# A nanobody against a topoisomerase-type zinc finger domain

The nanobody covered a surface of hydrophobic side chains bordered by lysines and an arginine. That surface belongs to a DNA topoisomerase type IA zinc finger domain-containing protein from Bacilli, of which this sequence may be one domain.

Target: MIGTCPKCQHHIVDKGEFLGCDNYPECKFTLPKKWSGKTIPKKNIQELLEKGTTSEIKGFKSKKGKNFNAKLKIVENRVTFDFDK

Starting nanobody: EVQLVESGGGLVQAGDSLRLSCTASGRTIDDYNVAWFRQAPGKEREFVSVIYRDPGPDDYADSVRGRFSISADSAKNTVYLQMNSLKPEDTAVYYCAVVPRNVFVTPYYPENYDHWGQGTQVTVSS

In silico complex, binder last:
Amino acid sequence: MIGTCPKCQHHIVDKGEFLGCDNYPECKFTLPKKWSGKTIPKKNIQELLEKGTTSEIKGFKSKKGKNFNAKLKIVENRVTFDFDK
Amino acid sequence: EVQLVESGGGLVQAGDSLRLSCTASGRTIDDYNVAWFRQAPGKEREFVSVIYRDPGPDDYADSVRGRFSISADSAKNTVYLQMNSLKPEDTAVYYCAVVPRNVFVTPYYPENYDHWGQGTQVTVSS
């Protein structure tokens, strides 16, 4: 078990290629394990699921190859980048 | 609100190529990650390809990898799907769909996309 699903309060589990809710197909909340070649550390996934936001995650790459850092946050049951301080 | 219109479908023979277009209006296509899905008669929509703005590489369903390529032209507000070496099993209605570029979801599920075009028919005869 990775953490609690923010959409339906069931569990987020490892589905192999991605993380997903164990209440599938009733709940279709998912998270990628990687984004732009960056594997998201488990501690940041757990922060996100528990608190709705993460600490800053370093080492994302843009499609043009530029490095950037960002937090993740949950907005309306979706995970987005958070560039705010 | 973004509107999407697919075009470029048609009837072709196996081995032919087609290029599909997904043209956006109301918003710039650059604000979105864009995917193609297809739906054959009697089947569910299945993922074909996605182009991310930032971050992430393009991705493809295994059944089309190496034959199809996805690209974008921001000046024309359009995303393309180049389909080469077409097979009868590629016959379907092709849809484009979008989700905001900063949204962090897996690309494979139709439910993850906010806006859809009306579709364009591709028919590949044997």
């Amino acid at each position: 078990m990775i953490g609690t699903c923010p959409k339906c309060q069931h569990h987020i589990v490892d589905k192999g290629e991605f993380l997903g809710c164990d209440n599938y197909p009733e709940c279709k909340f998912t998270l990628p394990k990687k984004w732009s070649g960056k594997t998201i550390p488990k501690k940041n996934i757990q922060e996100l699921l528990e608190k709705g936001t993460t600490s800053e995650i370093k080492g994302f790459k843009s499609k043009k190859g530029k490095n950037f850092n960002a937090k993740l946050k949950i907005v309306e049951n979706r995970v987005t980048f958070d560039f705010d301080k | 609100e973004v509107q999407l219109v697919e075009s470029g479908g048609g009837l072709v023979q196996a081995g032919d190529s087609l290029r599909l277009s997904c043209t956006a209006s109301g918003r710039t296509i650059d604000d979105y990650n864009v995917a193609w899905f297809r739906q054959a008669p009697g089947k569910e929509r299945e993922f074909v390809s996605v182009i991310y703005r930032d971050p992430g590489p393009d991705d493809y369903a295994d059944s089309v990898r190496g034959r199809f390529s996805i690209s974008a032209d921001s000046a024309k507000n359009t995303v393309y799907l180049q389909m080469n070496s077409l097979k009868p099993e590629d016959t379907a209605v092709y849809y484009c769909a979008v989700v905001p570029r900063n949204v962090f979801v897996t690309p494979y599920y139709p439910e993850n996309y906010d806006h859809w075009g009306q579709g364009t028919q591709v028919t590949v005869s044997s």

Numbering is sequential along each chain, with no antibody scheme. The binder's CDR2 lay near target W35 and K63, while its CDR3 reached from F18 to R78. Nothing was measured: the structures were predicted, and each effect came from comparing computed assessments of the interface. Every mutant was built on the incumbent, the best design so far, and all mutations are in the binder.

## CDR2 beside W35

P55I replaced a proline resting on target W35, S36, F68 and F81. Its predicted effect was to strengthen binding, and it became the incumbent. Isoleucine kept all four partners, while binder D54 left target S62 and shifted to a backbone-to-backbone hydrogen bond with K63. A branched side chain on a freer backbone may have fitted this aromatic patch better.

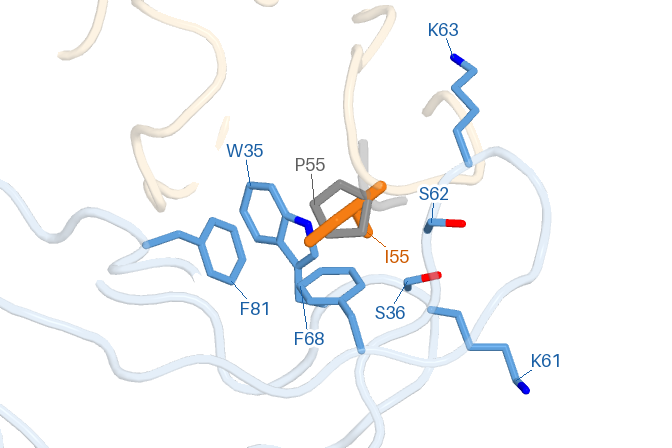
P55I near target W35, S36, F68 and F81, with the old side chain gray, the new one orange and target residues blue. Each close-up shows one of several predicted models, with close polar atoms joined by dashes; the text goes by what most predictions agree on, which may be fewer bonds.

## CDR3 along R78 and F18

D114E lengthened the CDR3 aspartate that formed a salt bridge with target R78. With it in place, the modelled target was engaged less well than by the incumbent. Glutamate kept the bridge and also lay against R78, so the contacts did not explain the decline.

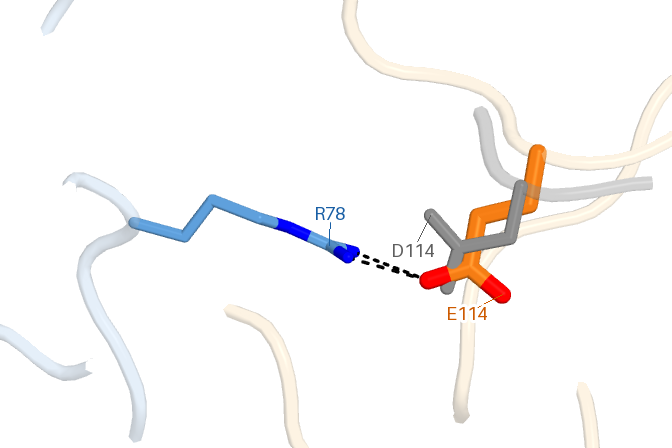
D114E beside target R78.

D114H put histidine in place of the same bridging aspartate. The assessment suggested poorer binding. No reliable pose emerged, but together the two mutants implied a preference for a short acid here.

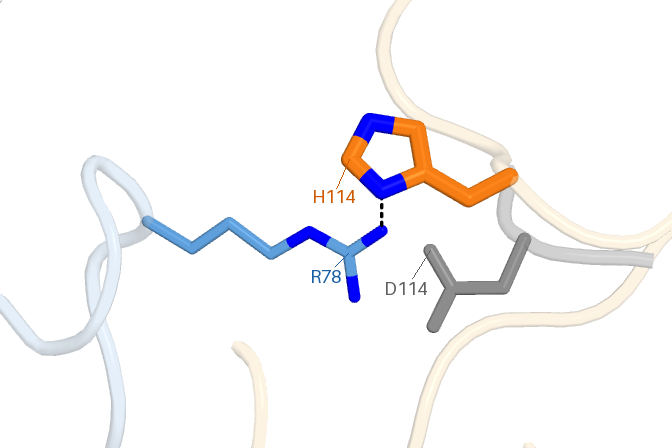
D114H beside target R78.

N112E changed an asparagine whose backbone hydrogen-bonded to target R78. It was predicted to weaken binding. The bond survived, and the added charge found no partner.

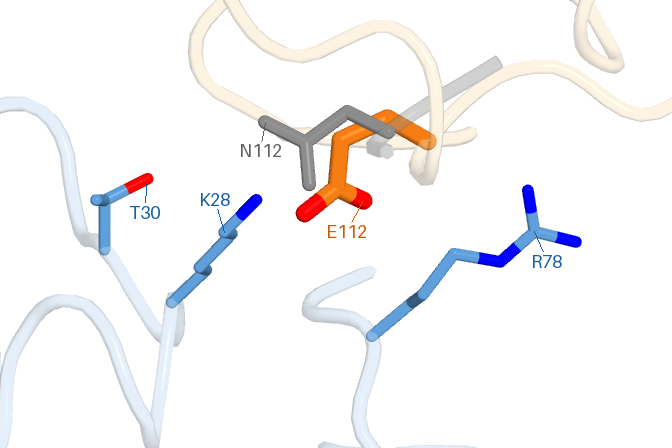
N112E with target K28, T30 and R78.

Y109I removed a ring lying against target F18, Y24 and T30. The mutant was expected to engage the target about as well as the incumbent, which stayed. Isoleucine lost Y24, but hydrogen bonds appeared from binder G56 to target K61 and from binder Y108 to target E17, perhaps compensating.

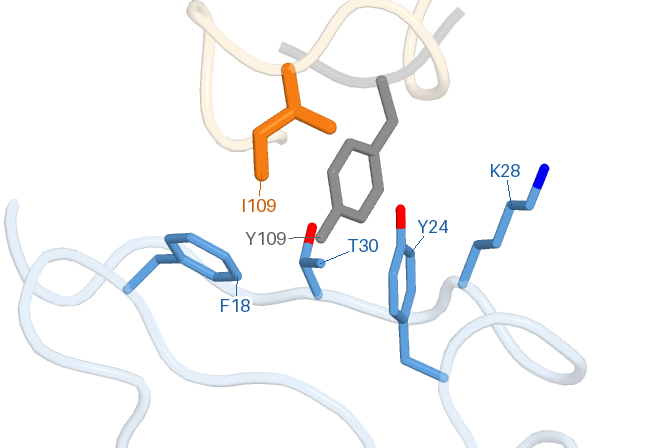
Y109I with target F18, Y24 and T30.

## The CDR3 tip and its surroundings

F104Y+Y113W altered a residue with no steady target contact, Y113, along with F104. In the incumbent, F104 nestled among target L31, P32, W35, I40, L72, V79 and F81, its backbone bonded to V79. The calculation pointed to poorer binding. Y104 kept that bond but lay only against W35 and F81, and W113 found no lasting partner. The hydroxyl may have hindered seating in this loop, though neither mutation was isolated.

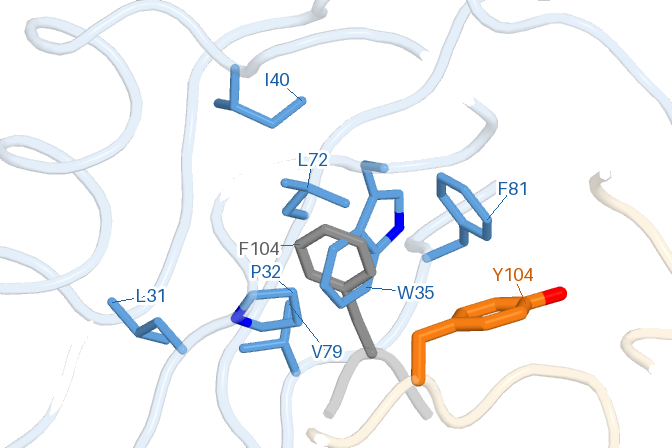
F104Y with target L31, P32, W35, I40, L72, V79 and F81.

G56L+F104L changed the same phenylalanine and a CDR2 glycine whose backbone bonded to target S36. The pair was predicted to weaken binding greatly. The pose was too uncertain to read, and either a stiffer CDR2 or the missing ring could have been responsible.

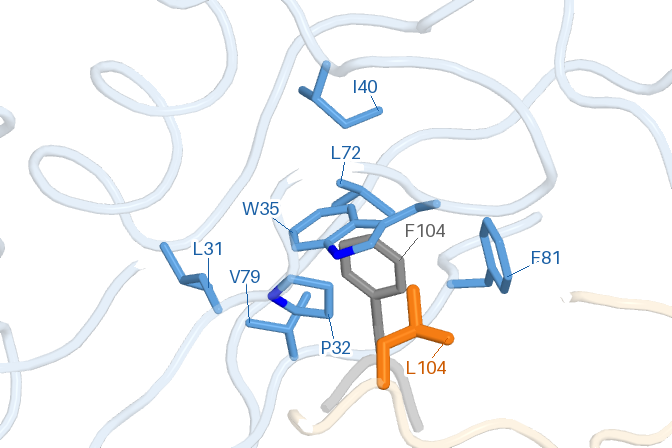
F104L with target L31, P32, W35, V79 and F81.

T106P replaced a threonine that by now only grazed target T30 and P32. With proline there, modelled engagement improved, making this the incumbent. P106 and binder F104 both settled against target F18 and T30, and binder Y108 bonded to E17, although CDR2 lost some contacts. Proline probably steadied the loop while offering a nonpolar face to F18.

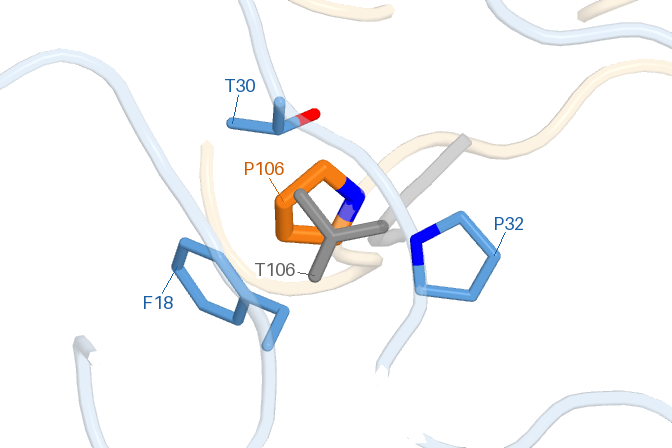
T106P with target F18, T30 and P32.

F104Y+Y109F added a hydroxyl to one ring and removed it from another. F104 had touched target F18, T30, L31, P32, W35 and V79, and Y109 had touched F18. The prediction was for far poorer binding. F109 added T30, but Y104 again lay only against W35 and F81, and binder E111 lost a hydrogen bond to target Y24. The displaced ring at 104 was the likelier cause.

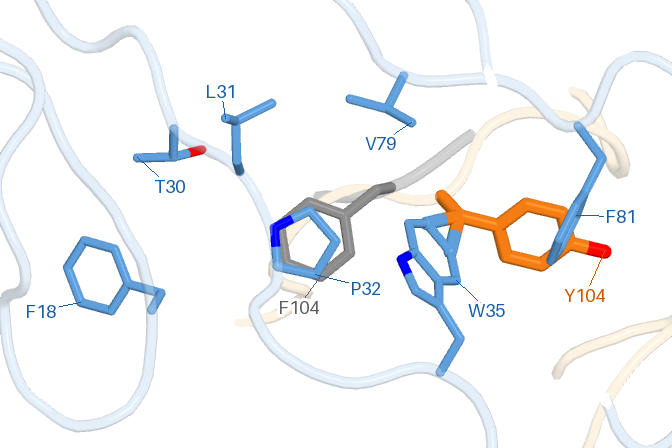
F104Y with target F18, T30, L31, P32, W35, V79 and F81.

V99A+P106Q changed a valine that brushed target R78 and the proline against F18 and T30. The computed effect was weaker binding. A99 remained marginal, Q106 lost T30, and binder F104 lost F18. This fitted a bracing role for proline, though V99A may have contributed.

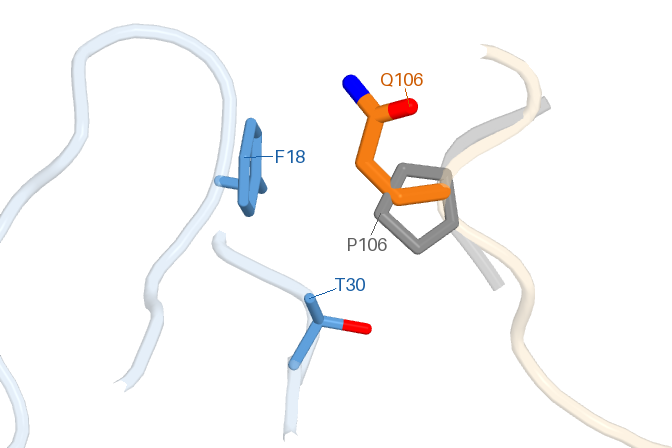
P106Q with target F18 and T30.

F104Y was then made alone, on the ring spanning target F18, T30, L31, P32, W35 and V79. The modelled target was engaged far less well. Tyrosine kept the backbone bond to V79 but lay only against W35 and F81. In this background, the hydroxyl apparently sufficed to unseat the ring.

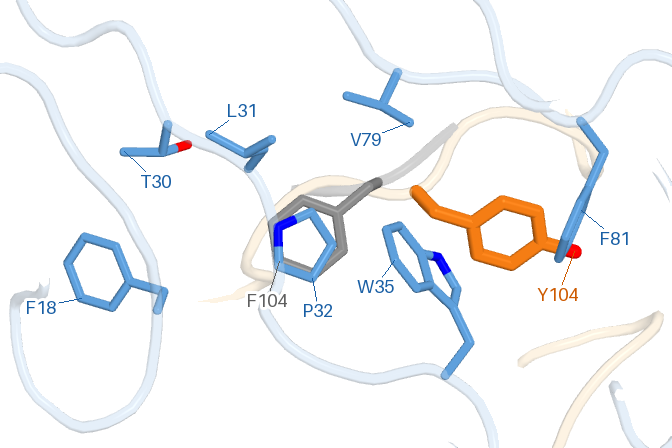
F104Y with target L31, P32, W35, V79 and F81.

F104Y+N112G paired the same ring change with removal of an asparagine side chain that only skimmed target R78. The calculation suggested better binding, and both mutations entered the incumbent. Y104 now lay against L31, P32, W35 and V79. Binder V103 gained target T80, and binder G56 bonded to S36 and K61. Since only N112G distinguished this mutant from the previous one, glycine's flexibility may have let CDR3 accommodate the tyrosine. N112G was never tried alone.

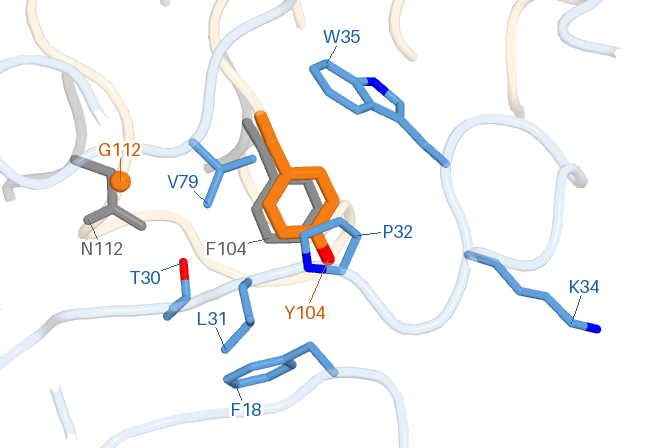
F104Y+N112G with target L31, P32, W35 and V79.

V103A shortened a valine lying across target R78 and T80. It was expected to weaken binding. Alanine lost T80, and that lost coverage probably outweighed a new backbone bond from binder G112 to R78.

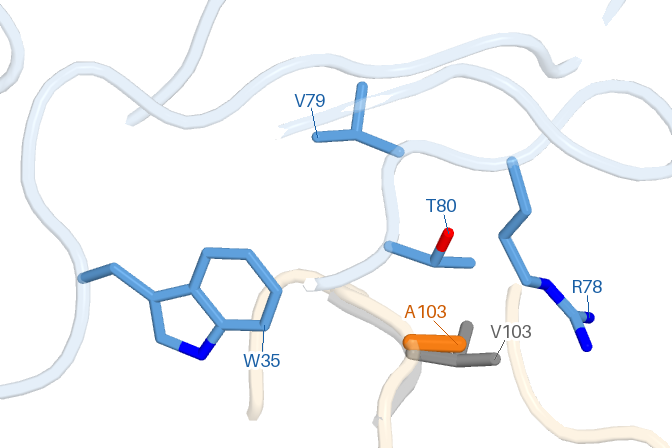
V103A with target R78, V79 and T80.

I55L+Y104W changed the isoleucine against target W35, S36, F60 and F81 and the tyrosine against L31, P32, W35 and V79. With both in place, predicted engagement fell. L55 kept only W35 and F81, and binder G56 lost both hydrogen bonds. W104 reached F18 and T30 but no longer lay against V79, although its backbone bond held. Either shape change could have been costly.

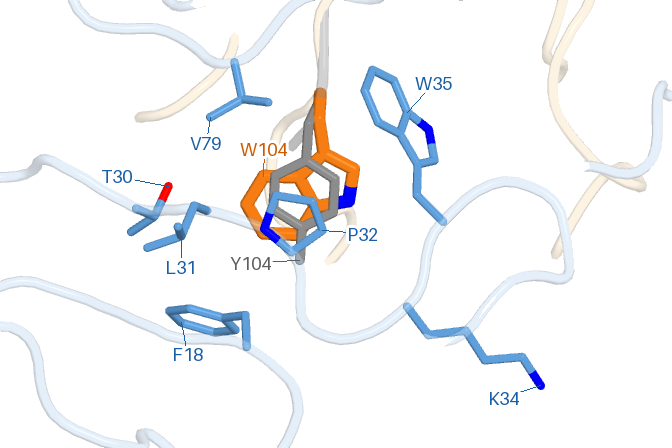
Y104W with target F18, T30, L31, P32, W35 and V79.

## The flanks of CDR2 and CDR3

D58Y replaced the CDR2 aspartate salt-bridged to target K63. The assessment indicated far poorer binding. Tyrosine merely leaned on the lysine, and binder G56 lost its bond to K61. The charge pair had probably anchored this edge of the loop.

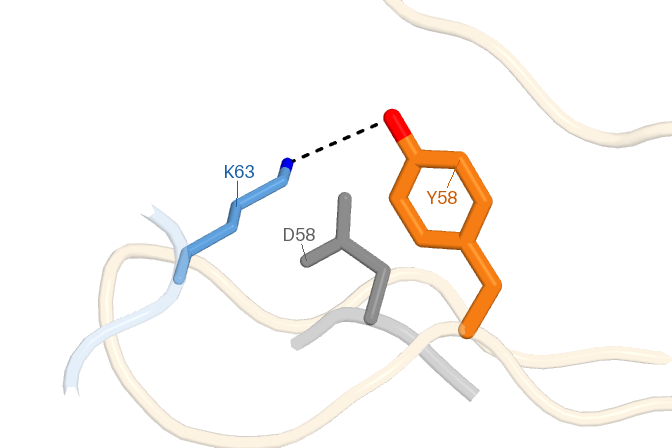
D58Y beside target K63.

Y109F+P110S changed the tyrosine against target F18 and T30 and a proline without steady target contact. The pair left predicted binding about level and was not kept. F109 lay against Y24, K28 and T30, while S110 found no partner. Position 109 seemed able to trade one neighbour for another.

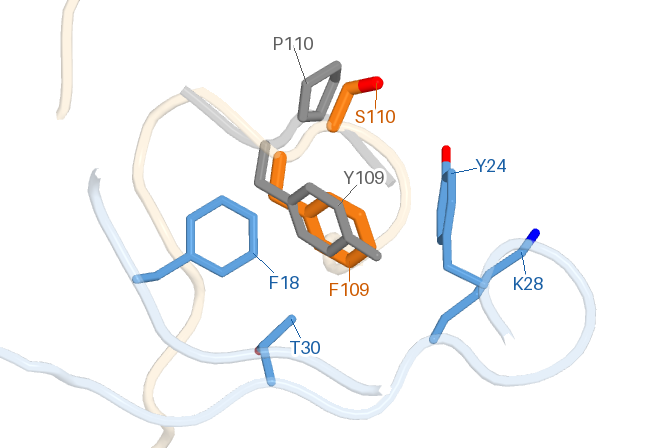
Y109F+P110S with target F18, Y24, K28 and T30.

P110S alone changed just that non-contacting proline. Modelled engagement roughly matched the incumbent's, which was retained. Serine made no steady contact either, implying that both mutations in the preceding pair were nearly neutral.

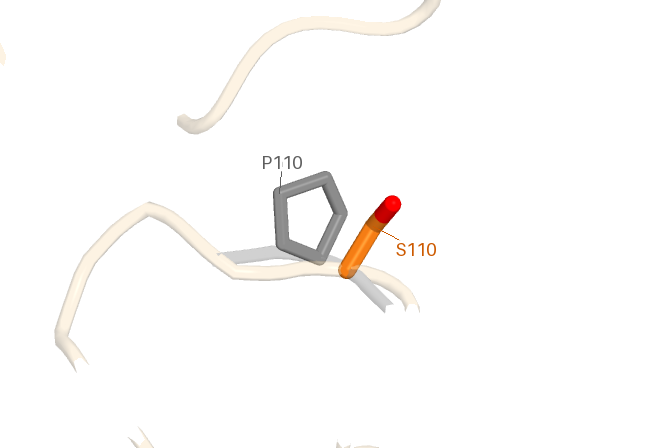
P110S, with no target residue close enough to be drawn.

## The whole interface

The best design carried P55I+F104Y+T106P+N112G. It was predicted to bind far better than the start, with moderate confidence in the interface.

Best nanobody: EVQLVESGGGLVQAGDSLRLSCTASGRTIDDYNVAWFRQAPGKEREFVSVIYRDIGPDDYADSVRGRFSISADSAKNTVYLQMNSLKPEDTAVYYCAVVPRNVYVPPYYPEGYDHWGQGTQVTVSS

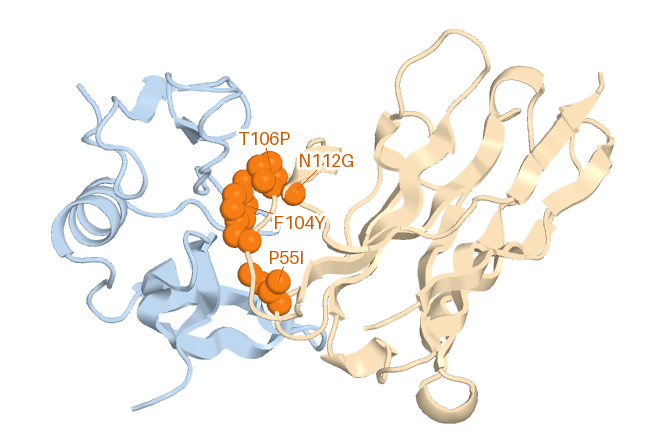
The final complex, with the target pale blue, the binder pale orange and side chains that differ from the start as orange spheres.

The predictions favored hydrophobic coverage of target W35 from both loops, with isoleucine at binder 55 and an aromatic ring at 104, whose backbone paired with target V79. Tyrosine there was favored only alongside glycine at 112. Proline at 106 suited target F18 and T30, and valine at 103 covered R78 and T80. At the rim, aspartates at 58 and 114 were preferred opposite target K63 and R78. Positions 109 and 110 tolerated the changes tried.

The predictions argued against replacing either aspartate, shrinking V103, putting glutamate at 112, or introducing Y104 while N112 remained. Leucine at 55, 56 or 104, tryptophan at 104 and glutamine at 106 appeared only in disfavored pairs, so their individual costs stayed unresolved.